Scientist: An arginine on a loop marks this site on our target, a predicted heme/steroid binding protein.

The target sequence is: MELQEYTRNYLALRNGQDKPEIWVAYKGVIYDVTASRLWKNGKHYEHWAGQDLTDELKDAPHAEGVFERFKVVGKLV

The starting minibinder, of 90 residues, is: SREEEIDRALDELAEEILRETKKLYEEVKYNPGTTAEYLRRKRDELLRKVEEIRRRPGVTPRQRWSLEEHKDFILIVINALIEVAEARAQ

This is the structural model for those sequences.
């Protein structure tokens, strides 16, 4: 089963402001973090909603564990 | 209401968790002397705050989900920083 592909511009609109969803991408995979209080309410993270976080998290071992609770919605192209 | 008070506490703790983990990340990144012991102390402080909220009467299933998210984020991020600090001490 192939994951739906989304562009960076499509992803960027899922920031909880332009669209109600909050999505983030990590290592090519897009996660729906809309239910997350950390992504919605943290002012330091508000600029990361709708963004690819691969470079930001590259030096954090096991960073993918942060996303295990969230649904995969597709892949970033 | 009790639910509203708990939501406010969860929101405030979310902001603190993000602020403190960012600060710790920067300390590890720019200060090679940052110790695993210091990081464990900071991690445990945040975890205690999560547990303080979890123990309040009237925590709903939606709020429990947020408490687990807070806990998971603290553990994943700060334990990764501890691994970096421990590797440097070798």
């Amino acid at each position: 089963m192939e994951l739906q592909e989304y562009t960076r511009n499509y992803l960027a609109l899922r920031n909880g402001q332009d669209k109600p969803e909050i999505w983030v991408a990590y290592k090519g995979v897009i996660y729906d973090v809309t239910a997350s209080r950390l992504w919605k309410n943290g002012k330091h993270y508000e600029h990361w909603a709708g963004q690819d976080l691969t470079d930001e998290l590259k030096d954090a071992p096991h960073a993918e564990g942060v996303f295990e609770r969230f649904k995969v919605v597709g892949k970033l192209v | 209401s009790r639910e509203e008070e708990i939501d406010r506490a969860l929101d405030e703790l979310a902001e603190e968790i993000l602020r403190e983990t960012k600060k710790l990340y920067e300390e590890v990144k720019y200060n090679p002397g940052t110790t695993a012991e210091y990081l464990r102390r900071k991690r445990d402080e945040l975890l205690r705050k999560v547990e303080e909220i979890r123990r309040r009467p009237g925590v709903t299933p939606r709020q429990r989900w947020s408490l687990e998210e807070h806990k998971d984020f603290i553990l994943i991020v700060i334990n990764a920083l501890i691994e970096v600090a421990e590797a440097r001490a070798q």

How do they meet?

Colleague: Every structure and binding outcome here is computed, not measured. The binder's first and third helices flank target Arg37 and Leu38, and the third also lies against target Ser36, Val66 and Arg69.

Scientist: In the binder's first helix, Asp7 forms a salt bridge with target Arg37, and Leu18 touches target Leu38 and Tyr45. In the third, Phe73 covers target Leu38 and Val66, and Glu83 grazes target His62. Tell me if Asp7→Ala/Leu18→Met/Phe73→Ala/Glu83→Gln compromises binding.

Colleague: Yes, predicted binding is compromised, and no reliable complex emerges. Losing a salt bridge and an aromatic ring together may be responsible.

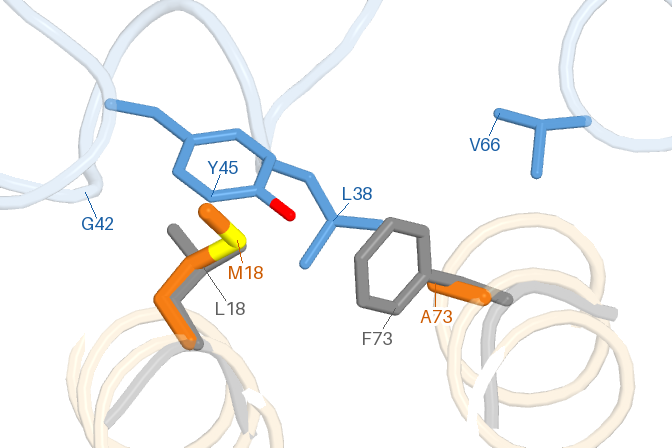
Leu18→Met/Phe73→Ala is overlaid on the earlier pose, with old side chains gray, new ones orange, and target Leu38, Tyr45 and Val66 blue. These views use one predicted model apiece and draw its polar contacts as dashes; the discussion ignores those that don't recur across predictions.

Scientist: Binder Asp7 pairs with target Arg37, and third-helix Asp72 with target Arg69. Is the Asp7→Asn/Asp72→Glu mutant a stronger binder than the start?

Colleague: Yes, it is predicted to be stronger and becomes the working design. Asn7 touches target Arg37 without a salt bridge, while Glu72 keeps its bridge. Glutamate's longer reach may suit that pairing.

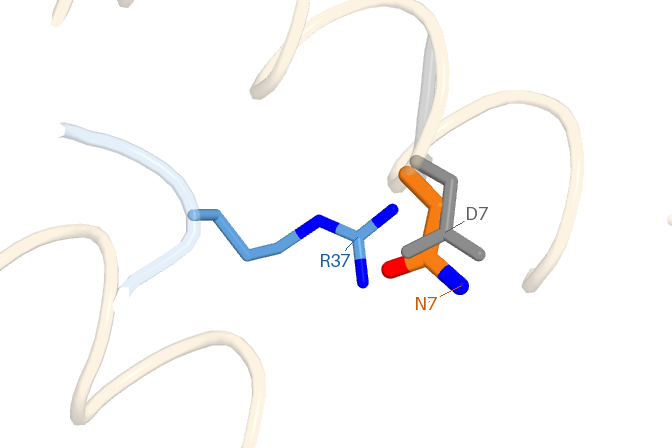
Asp7→Asn is shown beside target Arg37.

Scientist: Binder Asn7 rests on target Arg37, and Phe73 now meets target Leu38, Trp39 and Val66. Would you expect Asn7→Asp/Phe73→His to help engagement?

Colleague: No, I expect it to hinder engagement. Asp7 regains its bridge, but His73 touches only target Leu38. The lost nonpolar contact may outweigh the restored charge pair here.

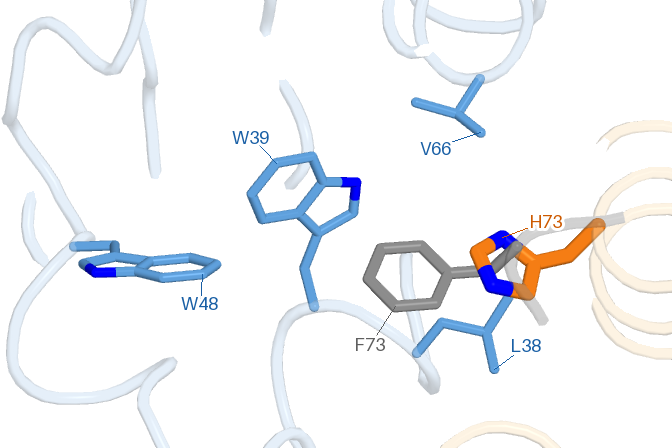
Phe73→His is shown with target Leu38, Trp39, Trp48 and Val66.

Scientist: In the third helix, binder Leu67 has no lasting target contact, while Glu69 hydrogen-bonds to target Ser36 and touches target Leu38 and Arg69. Tell me if Leu67→Ala/Glu69→Asp compromises binding.

Colleague: Yes, severely in the prediction, which gives no dependable pose. Leu67 may support the binder's fold, or the shorter acid may fit this arrangement poorly.

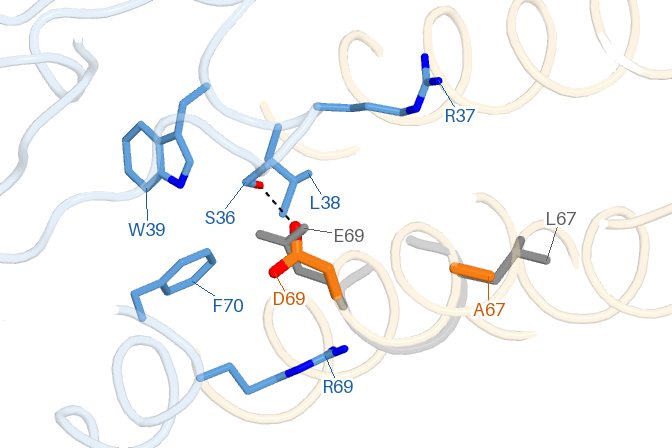
Leu67→Ala/Glu69→Asp is shown with target Ser36, Leu38 and Arg69.

Scientist: Binder Leu75, like Leu67, has no regular target partner, whereas Phe73 covers the patch around target Leu38. Is Leu67→Ala/Phe73→His/Leu75→Arg stronger than the working design?

Colleague: No, it is modelled as weaker, with uncertain placement. Removing both leucines could loosen the helical bundle, though the histidine may contribute.

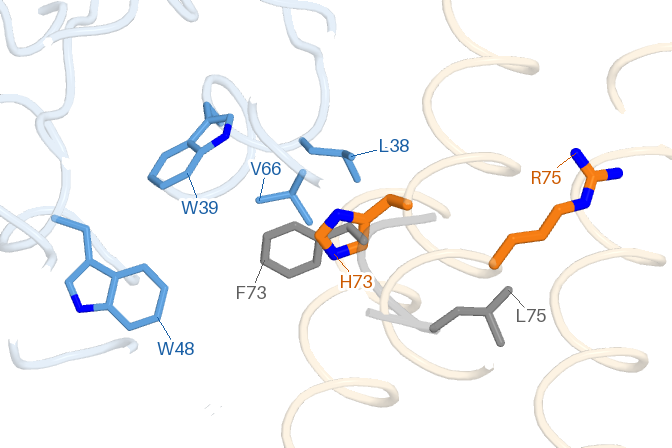
Phe73→His/Leu75→Arg is shown with target Leu38, Trp39 and Val66.

Scientist: Binder Asp11, in the first helix, bridges to target Arg37 and Lys40 and hydrogen-bonds to target Asn41. Val84, late in the third, brushes target Asp59. Would you expect Asp11→Tyr/Val84→Arg to help?

Colleague: No, predicted engagement falls sharply, leaving no credible pose. The likeliest cause is that neutral tyrosine cannot replace an acid between positive side chains.

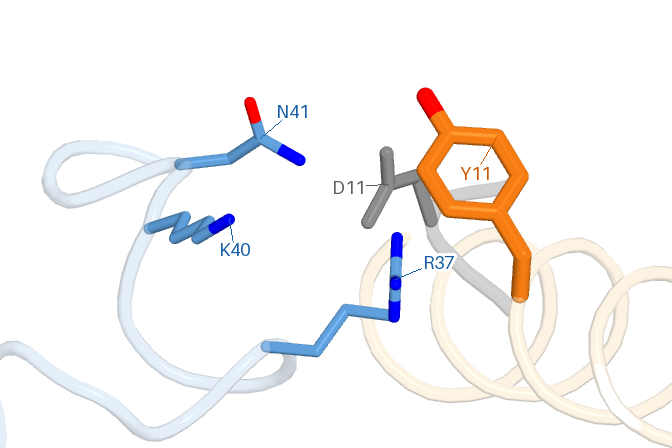
Asp11→Tyr is shown with target Arg37, Lys40 and Asn41.

Scientist: Binder Asn7 touches target Arg37, Glu69 bonds to target Ser36, and Phe73 covers target Leu38, Trp39 and Val66. The binder's second-helix Glu37 lacks a target partner. Tell me if Asn7→Trp/Glu37→Arg/Glu69→Asp/Phe73→His compromises binding.

Colleague: It doesn't; it strengthens predicted binding, and this becomes the working design. Trp7 lies against target Arg37, Asp69 bonds to target Ser36 and bridges to target Arg69, and His73 touches target Leu38. The binder's new Arg37 makes no lasting contact. The pose shifts, perhaps accommodating Asp69 and His73, which both appeared in losing mutants, but no single replacement can take the credit.

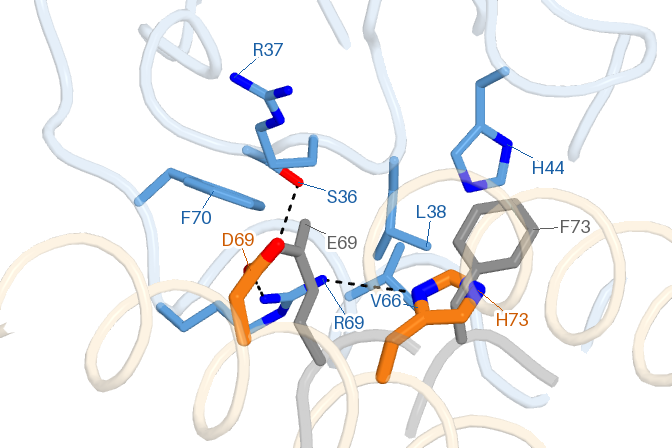
Glu69→Asp/Phe73→His is shown with target Ser36, Leu38 and Arg69.

Scientist: Along the third helix, binder Asp69 holds target Ser36 and Arg69, Ile76 touches target Gly65 and Val66, and Val77 meets target His62. Is Asp69→Asn/Ile76→Gln/Val77→Gly a stronger binder?

Colleague: No, it is computed to be far weaker, without a settled pose. It removes a charge and nonpolar surface, and glycine may destabilize the helix.

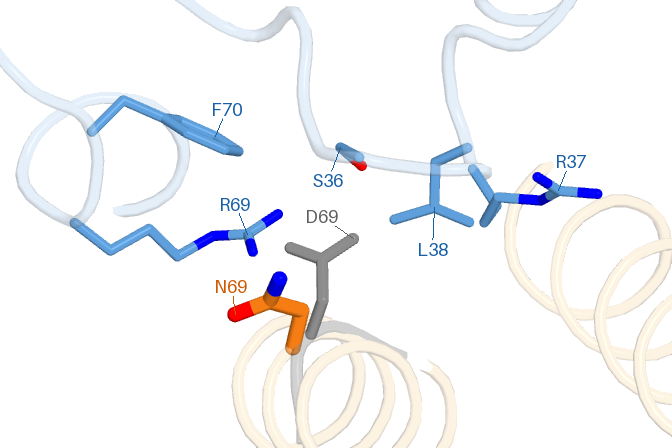
Asp69→Asn is overlaid on the earlier pose near target Ser36 and Arg69.

Scientist: Take binder Asp69 and Val77 again, with those same partners. Would you expect Asp69→Trp/Val77→His to help?

Colleague: No, I expect it to hinder engagement greatly, and no trustworthy complex appears. Tryptophan cannot form the salt bridge and probably crowds this polar spot.

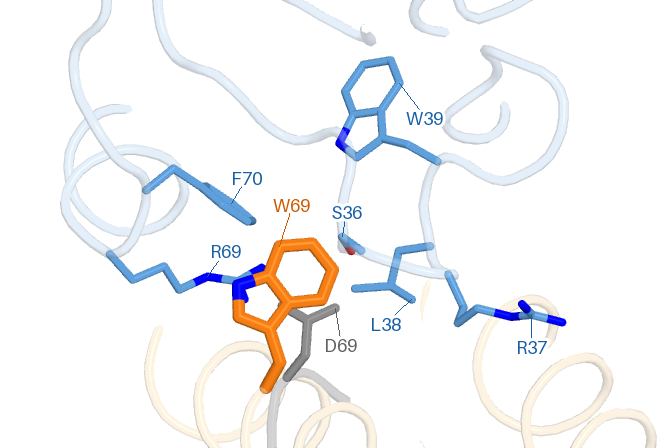
Asp69→Trp is overlaid on the earlier pose near target Ser36, Leu38 and Arg69.

Scientist: Binder Trp7 lies on target Arg37, third-helix His70 skims target Arg37 and Leu38, and Val84 touches target Pro61. Tell me if Trp7→Asp/His70→Phe/Val84→Glu compromises binding.

Colleague: It doesn't; predicted binding strengthens, making this the working design. Asp7 restores its salt bridge, binder Phe70 settles against target Arg37 and Leu38, and Glu84 has no persistent partner. Plausibly the acid holds the arginine's charged tip while the ring covers its hydrocarbon stem.

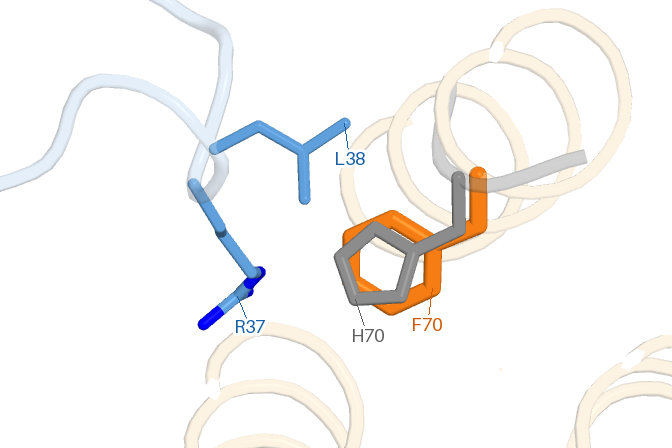
His70→Phe is shown with target Arg37 and Leu38.

Scientist: Binder Leu18 touches target Leu38 and Tyr45, and third-helix Trp65 covers target Ala35, Ser36 and Phe70. Is Leu18→Tyr/Trp65→Phe stronger than the working design?

Colleague: No, far weaker by prediction. Tyr18 meets target His44 instead, Phe65 reaches only target Ala35, and binder Thr21 and Lys22 lose target Tyr45. Both patches seem less well filled.

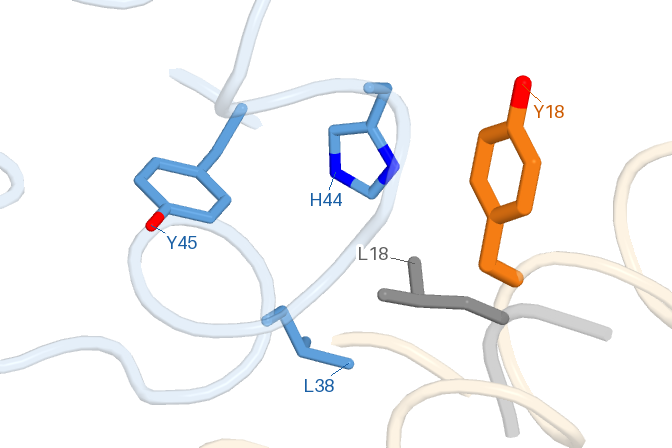
Leu18→Tyr is shown with target Leu38, His44 and Tyr45.

Scientist: Binder Leu10 and Ala14, in the first helix, flank target Arg37, while Glu72 pairs with target Arg69. Would you expect Leu10→Pro/Ala14→Ile/Glu72→His to help?

Colleague: No, modelled engagement is much poorer, and the placement is unreliable. Proline may break the helix, isoleucine may crowd the arginine, and histidine gives up the negative charge.

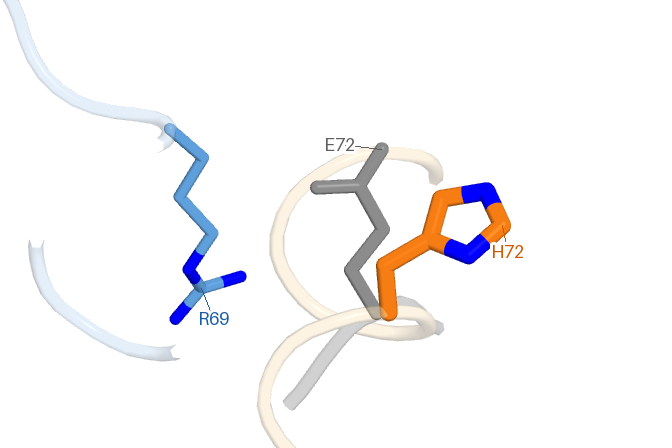
Glu72→His is overlaid on the earlier pose beside target Arg69.

Scientist: Binder Leu10 touches target Arg37, and Ser66 hydrogen-bonds to it from the third helix. Tell me if Leu10→Asp/Ser66→Leu compromises binding.

Colleague: Yes, predicted binding suffers badly, with no convincing pose. Swapping the polar and nonpolar sides of the arginine's surroundings probably spoils its fit.

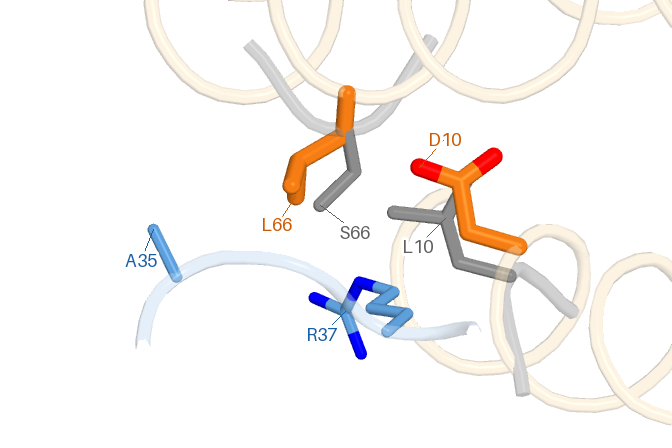
Leu10→Asp/Ser66→Leu is shown with target Ala35 and Arg37.

Scientist: Binder Ile17 and Leu18 both touch target Leu38, and Leu18 also meets target Tyr45. Is Ile17→Asn/Leu18→Arg a stronger binder?

Colleague: No, it is predicted to be much weaker. Both still touch target Leu38, and Arg18 hydrogen-bonds to the target backbone at Arg37 and Leu38. However, binder positions 18, 21 and 73 stop nestling against target Tyr45, a loss the new bonds apparently cannot offset.

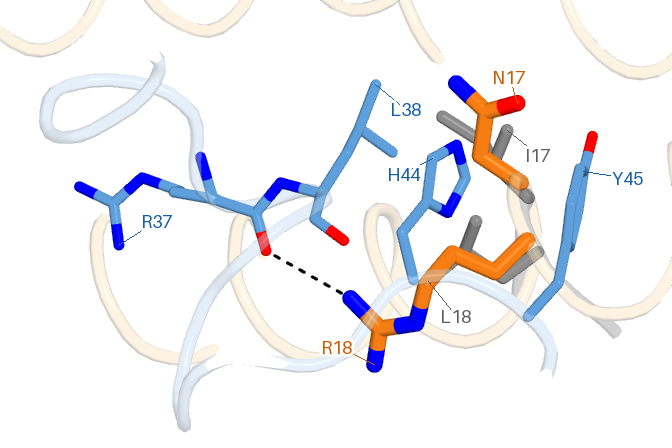
Ile17→Asn/Leu18→Arg is shown with target Arg37, Leu38, His44 and Tyr45.

Scientist: Binder Leu10 and Ser66 contact target Arg37, while Leu18 and Lys22 lean on target Tyr45. Would you expect Leu10→Ile/Leu18→Lys/Lys22→Thr/Ser66→Asp to help?

Colleague: No, I expect a large setback. Ile10 still touches target Arg37, Asp66 bridges to it, and Lys18 bonds to target Leu38's backbone. But Thr22 loses target Tyr45, binder Thr21 loses its hydrogen bond there, and binder Asp11 loses its bridge to target Lys40. Burying new charges may also cost more than their bonds repay.

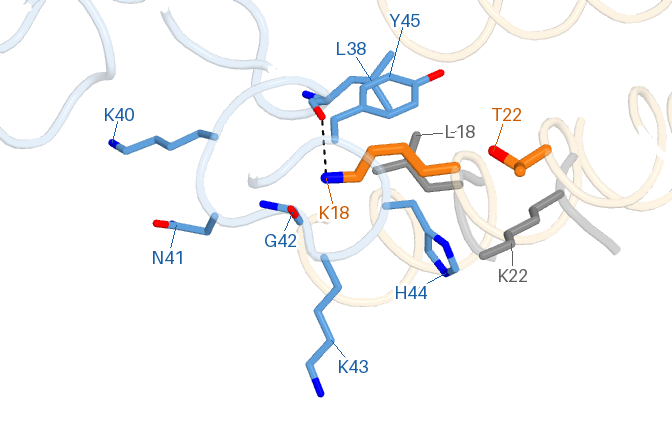
Leu18→Lys/Lys22→Thr is shown with target Leu38, Lys40, His44 and Tyr45.

Scientist: Binder His73 now touches target Leu38 and hydrogen-bonds to target Tyr45, while Glu83 has no regular partner. Tell me if His73→Phe/Glu83→Ala compromises binding.

Colleague: Yes, computed binding drops steeply. Phe73 touches target Leu38 and Val66, Ala83 makes no lasting contact, and binder positions 21 and 73 both lose target Tyr45. Phenylalanine served the earlier pose, but this one seems to favor histidine's hydrogen bond.

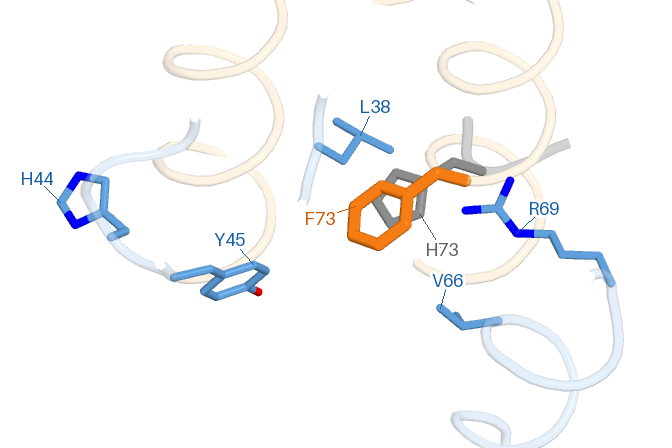
His73→Phe is shown with target Leu38, Tyr45 and Val66.

Scientist: Binder Tyr25, in the first helix, grazes target Asp59. In the third, Asp69 holds target Ser36 and Arg69, His73 bonds to target Tyr45, and Ala80 touches target His62. Is Tyr25→Lys/Asp69→Trp/His73→Tyr/Ala80→Arg stronger?

Colleague: No, far weaker in the prediction, with no well-defined complex. Larger side chains along the third helix probably prevent close approach, besides sacrificing a salt bridge.

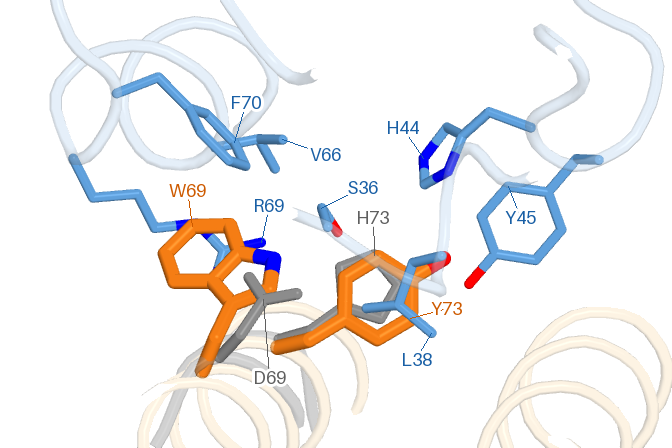
Asp69→Trp/His73→Tyr is overlaid on the earlier pose near target Ser36, Tyr45 and Arg69.

Scientist: Binder Leu18 sits against target Leu38 and Tyr45, and third-helix Arg62 lies near the like charge of target Arg37. Would you expect Leu18→Phe/Arg62→Asp to help?

Colleague: No, I expect it to hinder engagement considerably. Asp62 removes the repulsion but finds no partner. Phe18 additionally reaches target Trp39 and Trp48, yet binder Thr21 and His73 lose their hydrogen bonds to target Tyr45, suggesting that the ring disturbs that tyrosine's fit.

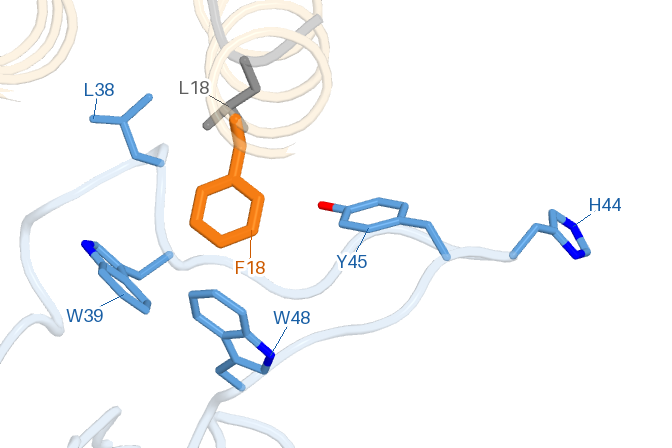
Leu18→Phe is shown with target Leu38, Trp39, Tyr45 and Trp48.

Scientist: Which design comes out best overall?

Colleague: The working design carrying Glu37→Arg/Glu69→Asp/His70→Phe/Asp72→Glu/Phe73→His/Val84→Glu, with position 7 back at aspartate. Its modelled interface is confident, and its predicted binding is far better than the start's.

Its sequence is: SREEEIDRALDELAEEILRETKKLYEEVKYNPGTTARYLRRKRDELLRKVEEIRRRPGVTPRQRWSLEDFKEHILIVINALIEEAEARAQ

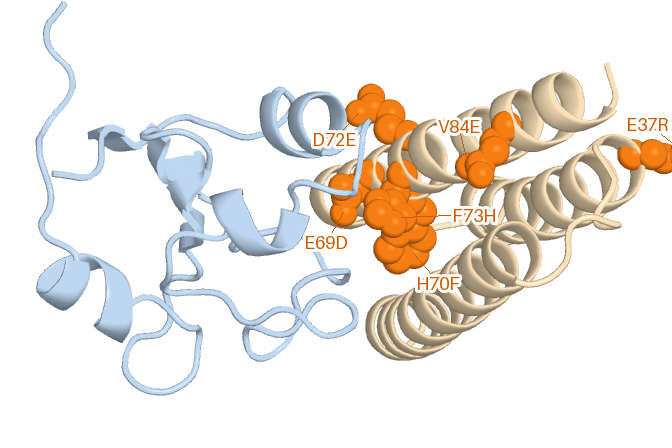
The whole final complex shows the target in pale blue and the binder in pale orange, with side chains that differ from the start as orange spheres.

Scientist: What does this target want from a binder?

Colleague: The predictions favor surrounding target Arg37 with acids at binder positions 7 and 11, a small hydrogen-bonding residue at 66, and nonpolar side chains at 10, 14 and 70. They favor binder Asp69 and Glu72 facing target Arg69, with the broad ring of binder Trp65 nearby. Around target Leu38 and Tyr45, they favor aliphatic binder Ile17 and Leu18, plus hydrogen bonds to the tyrosine from binder Thr21 and His73.

They argue against aromatic or charged residues at binder position 18, losing the acid at 11 or 69, and putting proline or glycine in the contact helices. Since the replacements came in groups, these preferences are inferences. Above all, avoid buying new contacts at the expense of those around target Tyr45 once its hydrogen bonds are in place.